The target was ketohydroxyglutarate aldolase from Flavobacterium.

Target sequence: MMRDKKVIYNRIKSEGLLPLFYHDDTEVCIAVTNALFKANVSIIEFTNRGENAIKNLQAIIKERDSSMPELLIGVGTVINADEARLFIELGADFLVSPFFDETVNTAAVKAKIPYLPGCMTPREIHLAVAAGCTTIKLFPGNVLGPAFVEAIRPLFNDIDFIVTGGVETNQENITSWFKSGVSAVGLGSKLITKNIITNKDYNSLTETAISVKTVINQIRDNNY

Starting binder: QRTLTLEEMLELVEEVVGDKERAERWKRIAKMIEEVYVKKYGEEKGVRLASETTRFFMKLEREK

All the structures and binding effects here were computed rather than measured, so they may be mistaken.

## Variant 1

We begin with L to Y at position 49, in the binder's third helix, which was predicted to destabilize the complex. The leucine had rested against the target's E51, and tyrosine kept that contact and added a hydrogen bond. However, the binder's K45 lost its salt bridge to the same glutamate, and its L60 left target Q58. Those losses may have outweighed the new bond. The starting design remained our reference, the best so far.

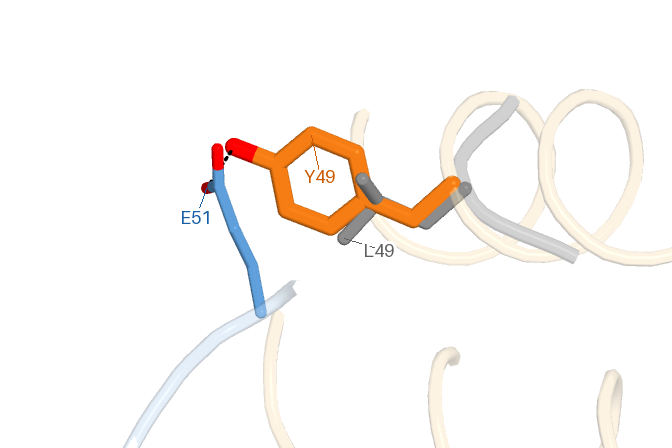
L to Y at position 49 beside target E51, with the old side chain gray, the new one orange and the target residue blue. Only one of the repeated predictions is pictured each time, with dashes for its possible hydrogen bonds; the description keeps to bonds found in a majority of the models.

## Variant 2

In the second helix, V to L at position 36 was computed to be neutral. Both side chains lay against the target's D82, E83 and L86. The extra carbon reached no new partner, and the reference stayed.

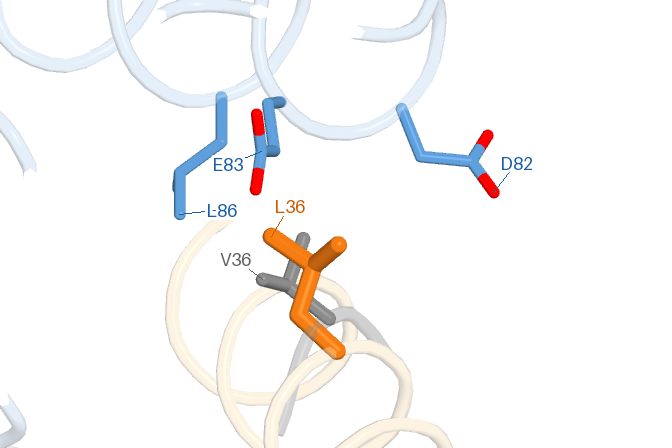
V to L at position 36, with target D82, E83 and L86.

## Variant 3

Together, M to H at position 32 and F to Y at position 57 were expected to leave affinity about the same. Histidine kept methionine's contacts with target R85 and L86 and formed hydrogen bonds to E89 and the backbone of D82. Tyrosine met target Q58, as phenylalanine had. Elsewhere, binder K40 gained a salt bridge to target E83, while binder R25 lost its bridge to target E89. Exposed hydrogen bonds compete with water, which may be why these brought no net gain. Neither mutation was kept.

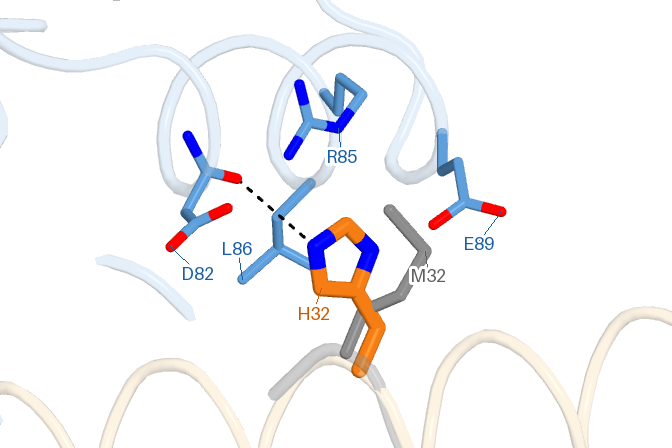
M to H at position 32, with target D82, R85, L86 and E89.

## Variant 4

Next came Q to M at position 1 and R to K at position 62, with no predicted effect on the complex's stability. One site was at the binder's tip and the other late in its third helix. Neither made steady contact with the target, before or after, and the reference was unchanged.

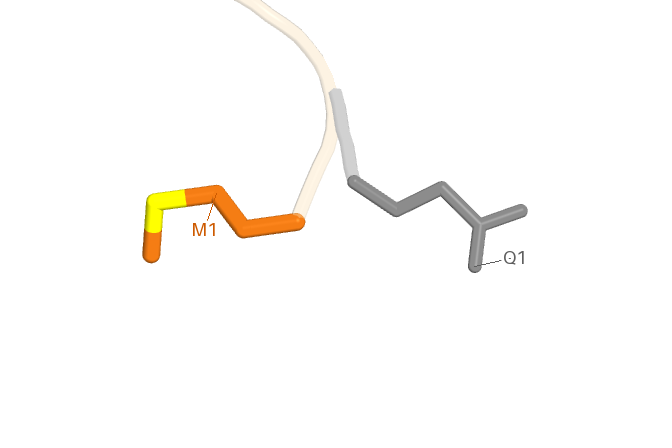
Q to M at position 1, with the old binder laid onto the new pose and no target residue near enough to draw.

## Variant 5

Changing F to Q at position 56 was expected neither to help nor to hurt. From the third helix, the ring had spanned target K55 and A59, whereas glutamine reached only K55. Target D82 also lost its salt bridge with binder K39 and had the binder's like-charged E35 nearby. These contacts do not explain the tolerance, but the ring seemed dispensable. The reference retained phenylalanine.

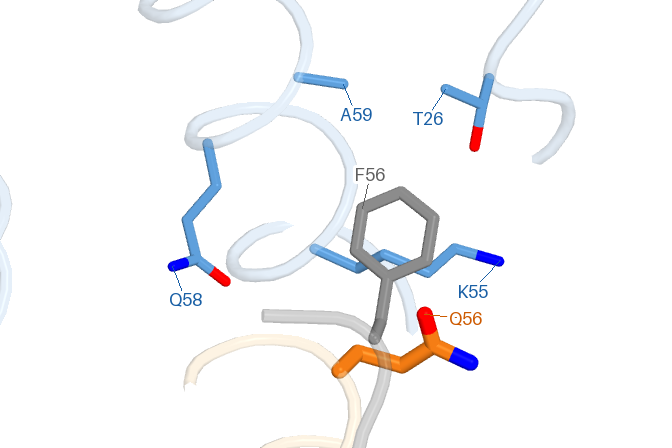
F to Q at position 56, with target T26, K55, Q58 and A59.

## Variant 6

Two mutations in the second helix, K to L at position 31 and V to I at position 36, were computed to be neutral as a pair. Position 31 stayed out of the interface. Isoleucine touched target D82 and L86 but not E83, binder M32 slipped off target E89, and binder E35 again approached target D82. Like leucine, isoleucine found nothing new to hold, and the pair was dropped.

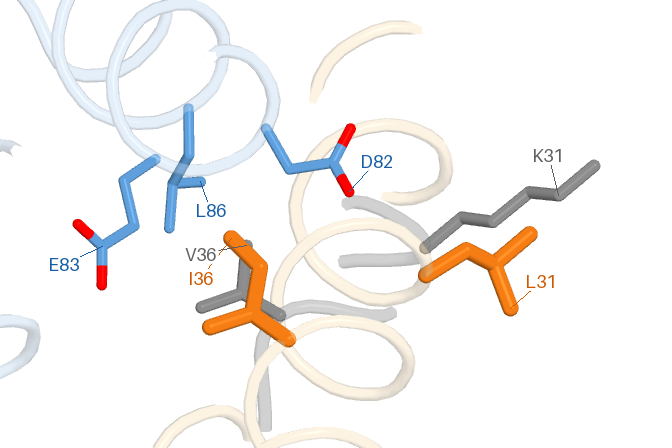
V to I at position 36 and K to L at position 31, with target D82, E83 and L86.

## Variant 7

The combination of I to V at position 33 and V to Y at position 36 was expected to enhance affinity. Valine at 33 kept target I54 but gave up L86. Tyrosine at 36 left target D82, retained E83 and L86, and extended to I54 and to a hydrogen bond with N48.

A tyrosine offers a broad ring for nonpolar neighbors and a hydroxyl for polar ones, which plausibly suited this mixed patch. The smaller residue one helical turn away may have made room for it. Neither mutation was tried alone, so the credit belongs to the pair. This variant became the reference.

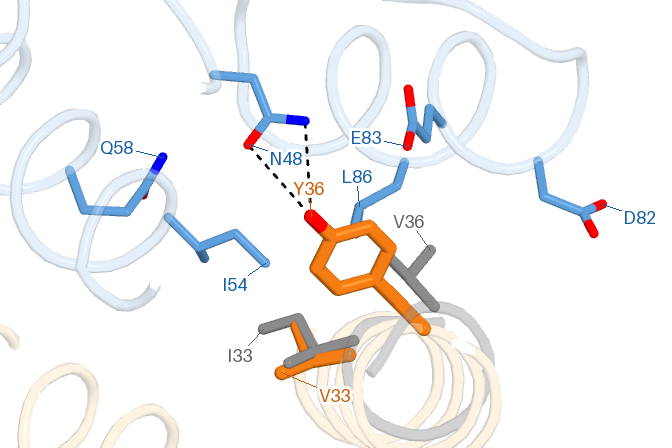
V to Y at position 36 and I to V at position 33, with target N48, I54, Q58, D82, E83 and L86.

## Variant 8

At the binder's tail, K to S at position 64 left predicted affinity essentially unchanged. Lysine had no lasting partner, and serine only grazed target K62, probably too lightly to matter. It was not carried forward.

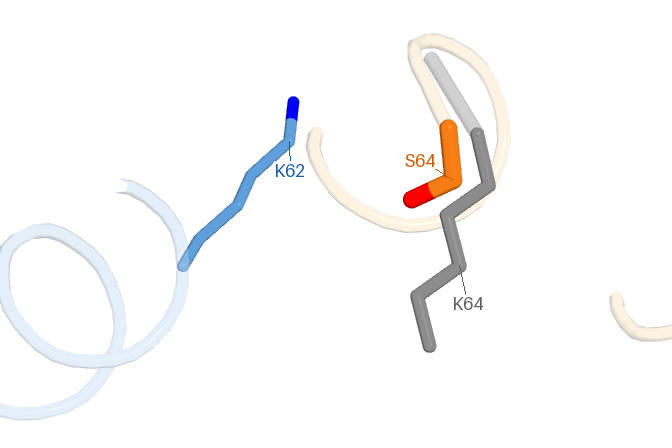
K to S at position 64, with target K62.

## Variant 9

A charge reversal in the third helix, K to E at position 45, was predicted neither to stabilize nor to destabilize the complex. You might have guessed otherwise, since a salt bridge with target E51 gave way to neighboring negative charges. That bridge apparently contributed little here, which cautions against blaming its loss alone for variant 1. The reference kept its lysine.

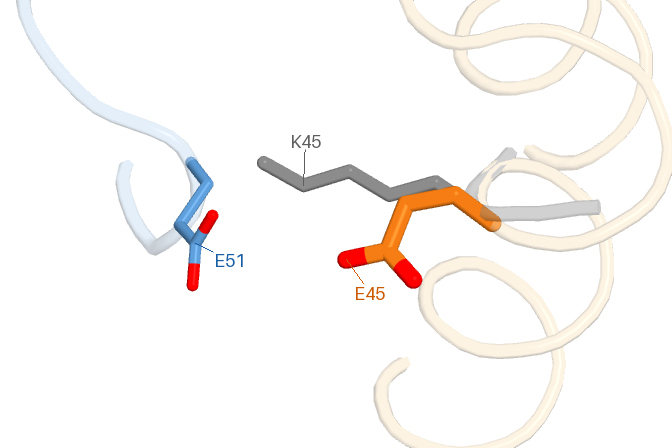
K to E at position 45, with target E51.

## Variant 10

Pairing M to W at position 32 with Y to L at position 36 was computed to be unfavorable. Tryptophan covered the same target residues as methionine: R85, L86 and E89. Leucine held only target E83, losing I54, L86 and the hydrogen bond to N48. Binder V33 picked up target L86, but binder F57 lost target L90. The contacts point toward the missing tyrosine, although tryptophan's bulk could also have contributed. Both mutations were discarded.

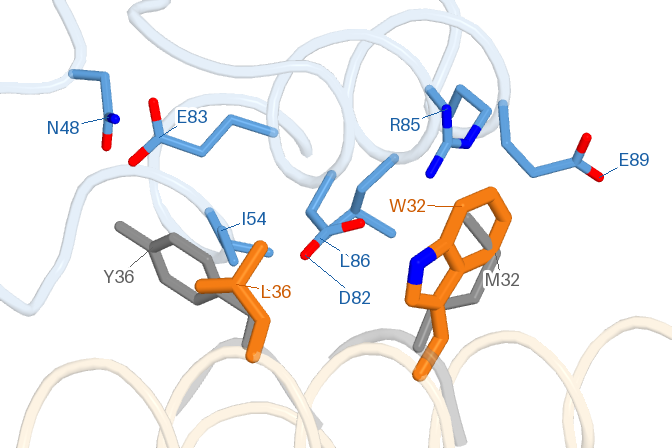
M to W at position 32 and Y to L at position 36, with target N48, I54, D82, E83, R85, L86 and E89.

## Variant 11

Early in the second helix, A to R at position 23 was predicted to stabilize the complex. Yet neither residue had a steady contact with the target. Nearby, binder I29 gained contact with target L90, while binder R25 lost its salt bridge to target E89. The effect may have been indirect, but the contacts do not settle it. This became the reference, carrying R23 along with V33 and Y36.

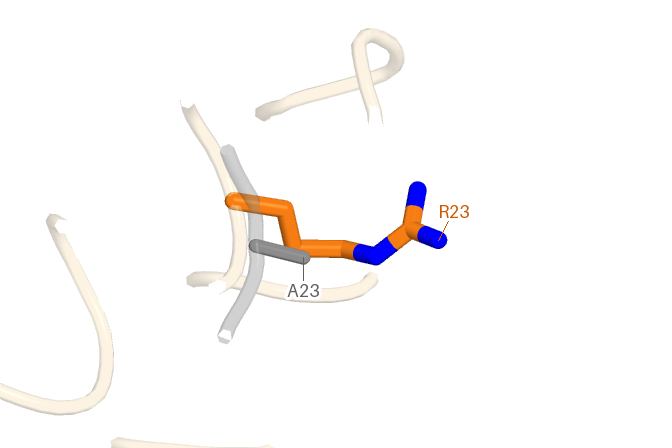
A to R at position 23, with no target residue close enough to draw.

## Variant 12

Making both K to R at position 39 and E to R at position 63 was expected to make little difference. Arginine at 39 preserved the positive charge and the salt bridge to target D82. At 63, the bridge to target K62 dwindled to a glancing touch, and binder L60 lost that lysine too. Here was another apparently expendable charge pair. The reference stood.

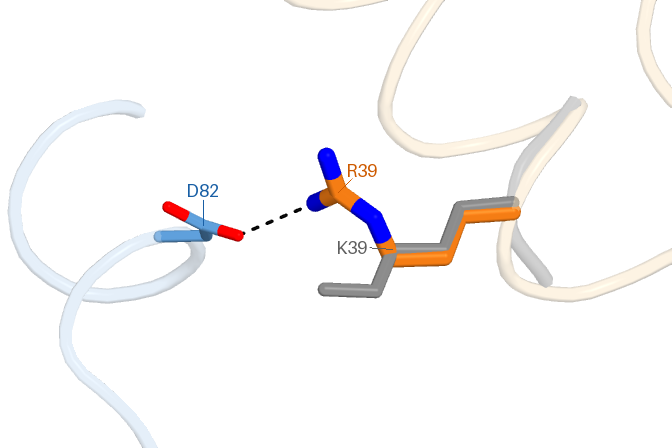
K to R at position 39, with target D82.

## Variant 13

The computed effect of W to H at position 26, in the second helix, was neutral. Tryptophan had only brushed target Q58, and the smaller histidine had no consistent partner. There was presumably little interaction to lose, and the mutation was not kept.

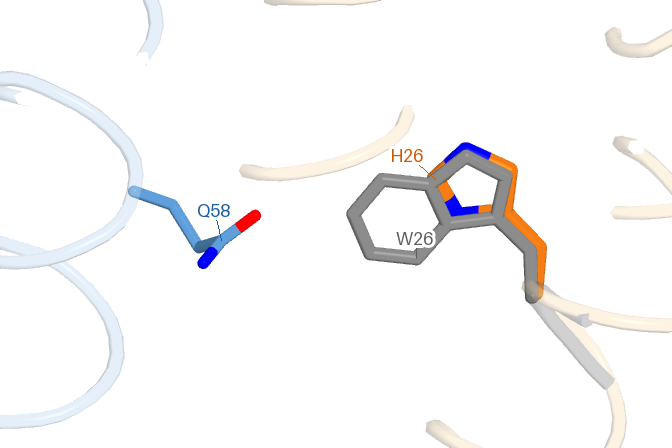
W to H at position 26, with target Q58.

## Variant 14

Over in the first helix, L to Y at position 10 was expected neither to enhance nor to reduce affinity. The second and third helices did the contacting, and neither side chain here engaged the target. Leucine stayed.

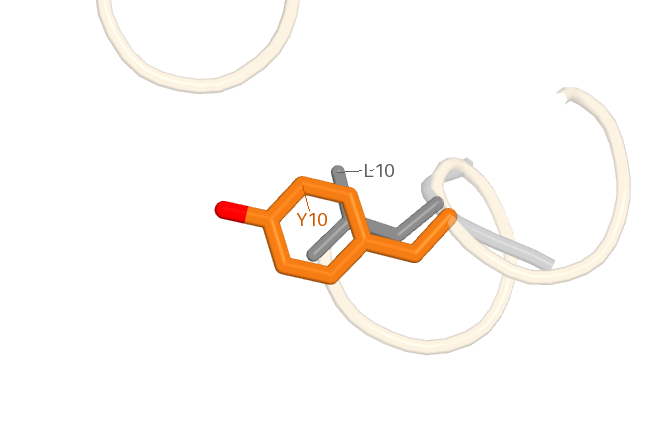
L to Y at position 10, with no target residue near enough to show.

## Variant 15

With R to Y at position 28, the complex was predicted to be about as stable as before. This second-helix site traded a salt bridge to target E89 for a ring lying against it. Binder R25 recovered its own bridge to that glutamate, perhaps compensating, while binder I29 lost target L90. The reference kept arginine.

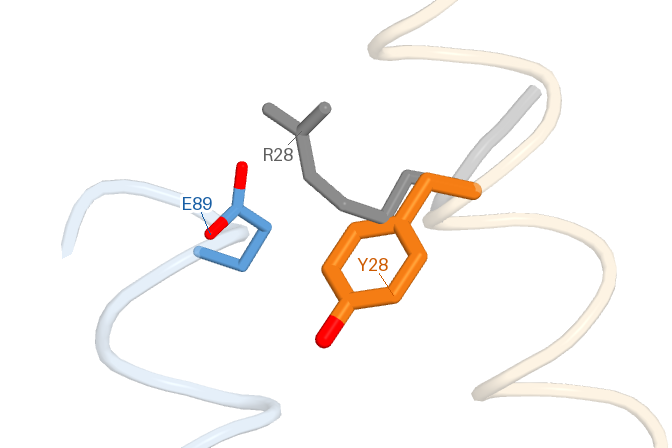
R to Y at position 28, with target E89.

## Variant 16

Back at the tail, K to Y at position 64 was computed to be neither favorable nor unfavorable. Where lysine had skimmed target K62, tyrosine lay against K62 and S66 and hydrogen-bonded to the target's E63. Binder Y36 added a hydrogen bond to target E83, and binder E61 a salt bridge to target K62. The richer contacts do not account for the flat result, though fixing a mobile chain end can carry a cost. The mutation was left behind.

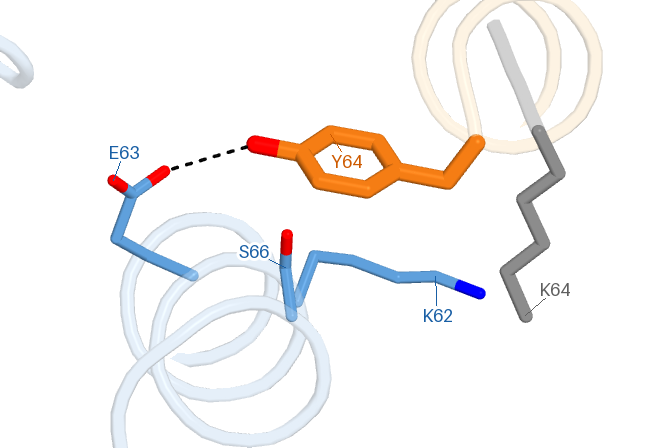
K to Y at position 64, with target K62, E63 and S66.

## Variant 17

Combining T to S at position 5 with R to M at position 23 was expected to leave affinity much as it was. Neither the opening loop site nor the helical one held the target, before or after. This suggests that the earlier gain at 23 did not require a positive charge, since another long side chain seemed to serve. The reference retained T5 and R23.

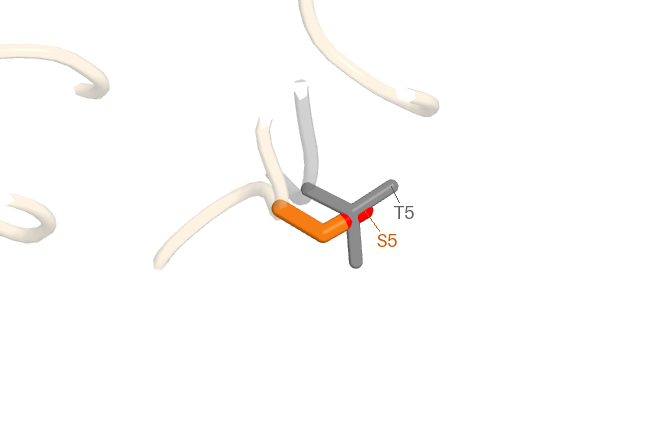
T to S at position 5, with no target residue close enough to show.

## Variant 18

Together, R to Y at position 28 and L to W at position 60 were predicted to destabilize the complex severely. Tyrosine again lay against target E89, and binder R25 again took over the salt bridge. Leucine at 60 had touched both target Q58 and K62, but tryptophan kept only K62. Along the same helix, binder F56 lost target A59 and binder F57 lost target L90, while in the second helix E35 drew near the target's like-charged D82.

The mutation at 28 had been neutral alone on this reference, so tryptophan was the likely cause, by itself or in combination. Its bulk may have pried the third helix out of position. Neither mutation was kept.

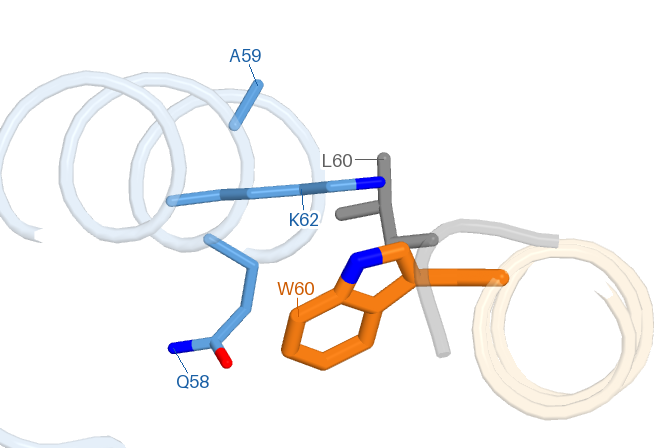
L to W at position 60, with target Q58, A59 and K62.

## What the predictions favored

The best design was variant 11, carrying A to R at position 23, I to V at position 33 and V to Y at position 36. It was computed to be far more favorable than the start, with a confidently modelled interface.

Final binder: QRTLTLEEMLELVEEVVGDKERRERWKRIAKMVEEYYVKKYGEEKGVRLASETTRFFMKLEREK

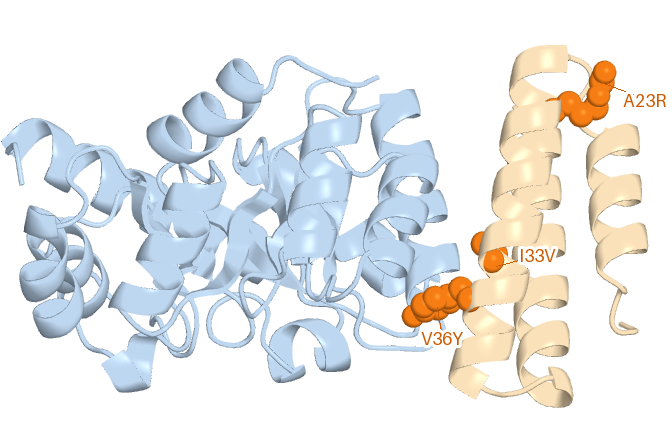
The whole final complex, with the target pale blue, the binder pale orange and side chains that differ from the start as orange spheres.

So what did this target want? The predictions favored two binder helices covering its nonpolar I54, L86 and L90 with hydrophobic and aromatic side chains: I29, M32, Y36, Y37 and F57. The clearest gain at the interface came from tyrosine at 36 paired with a small valine at 33, whereas leucine or isoleucine at 36 offered no advantage. The tyrosine's hydrogen bond to target N48 was absent from the final model, suggesting that its ring mattered more. Away from the interface, arginine at binder position 23 was preferred to alanine, and methionine appeared to do as well.

Around that center, the binder's positive R28, K39 and K45 faced the target's E89, D82 and E51, and binder E63 faced target K62, though individual bridges could be lost at little predicted cost. Along the third helix, the predictions favored keeping compact leucines, avoiding tyrosine at 49 and probably tryptophan at 60, where larger rings came with the loss of other contacts along the helix.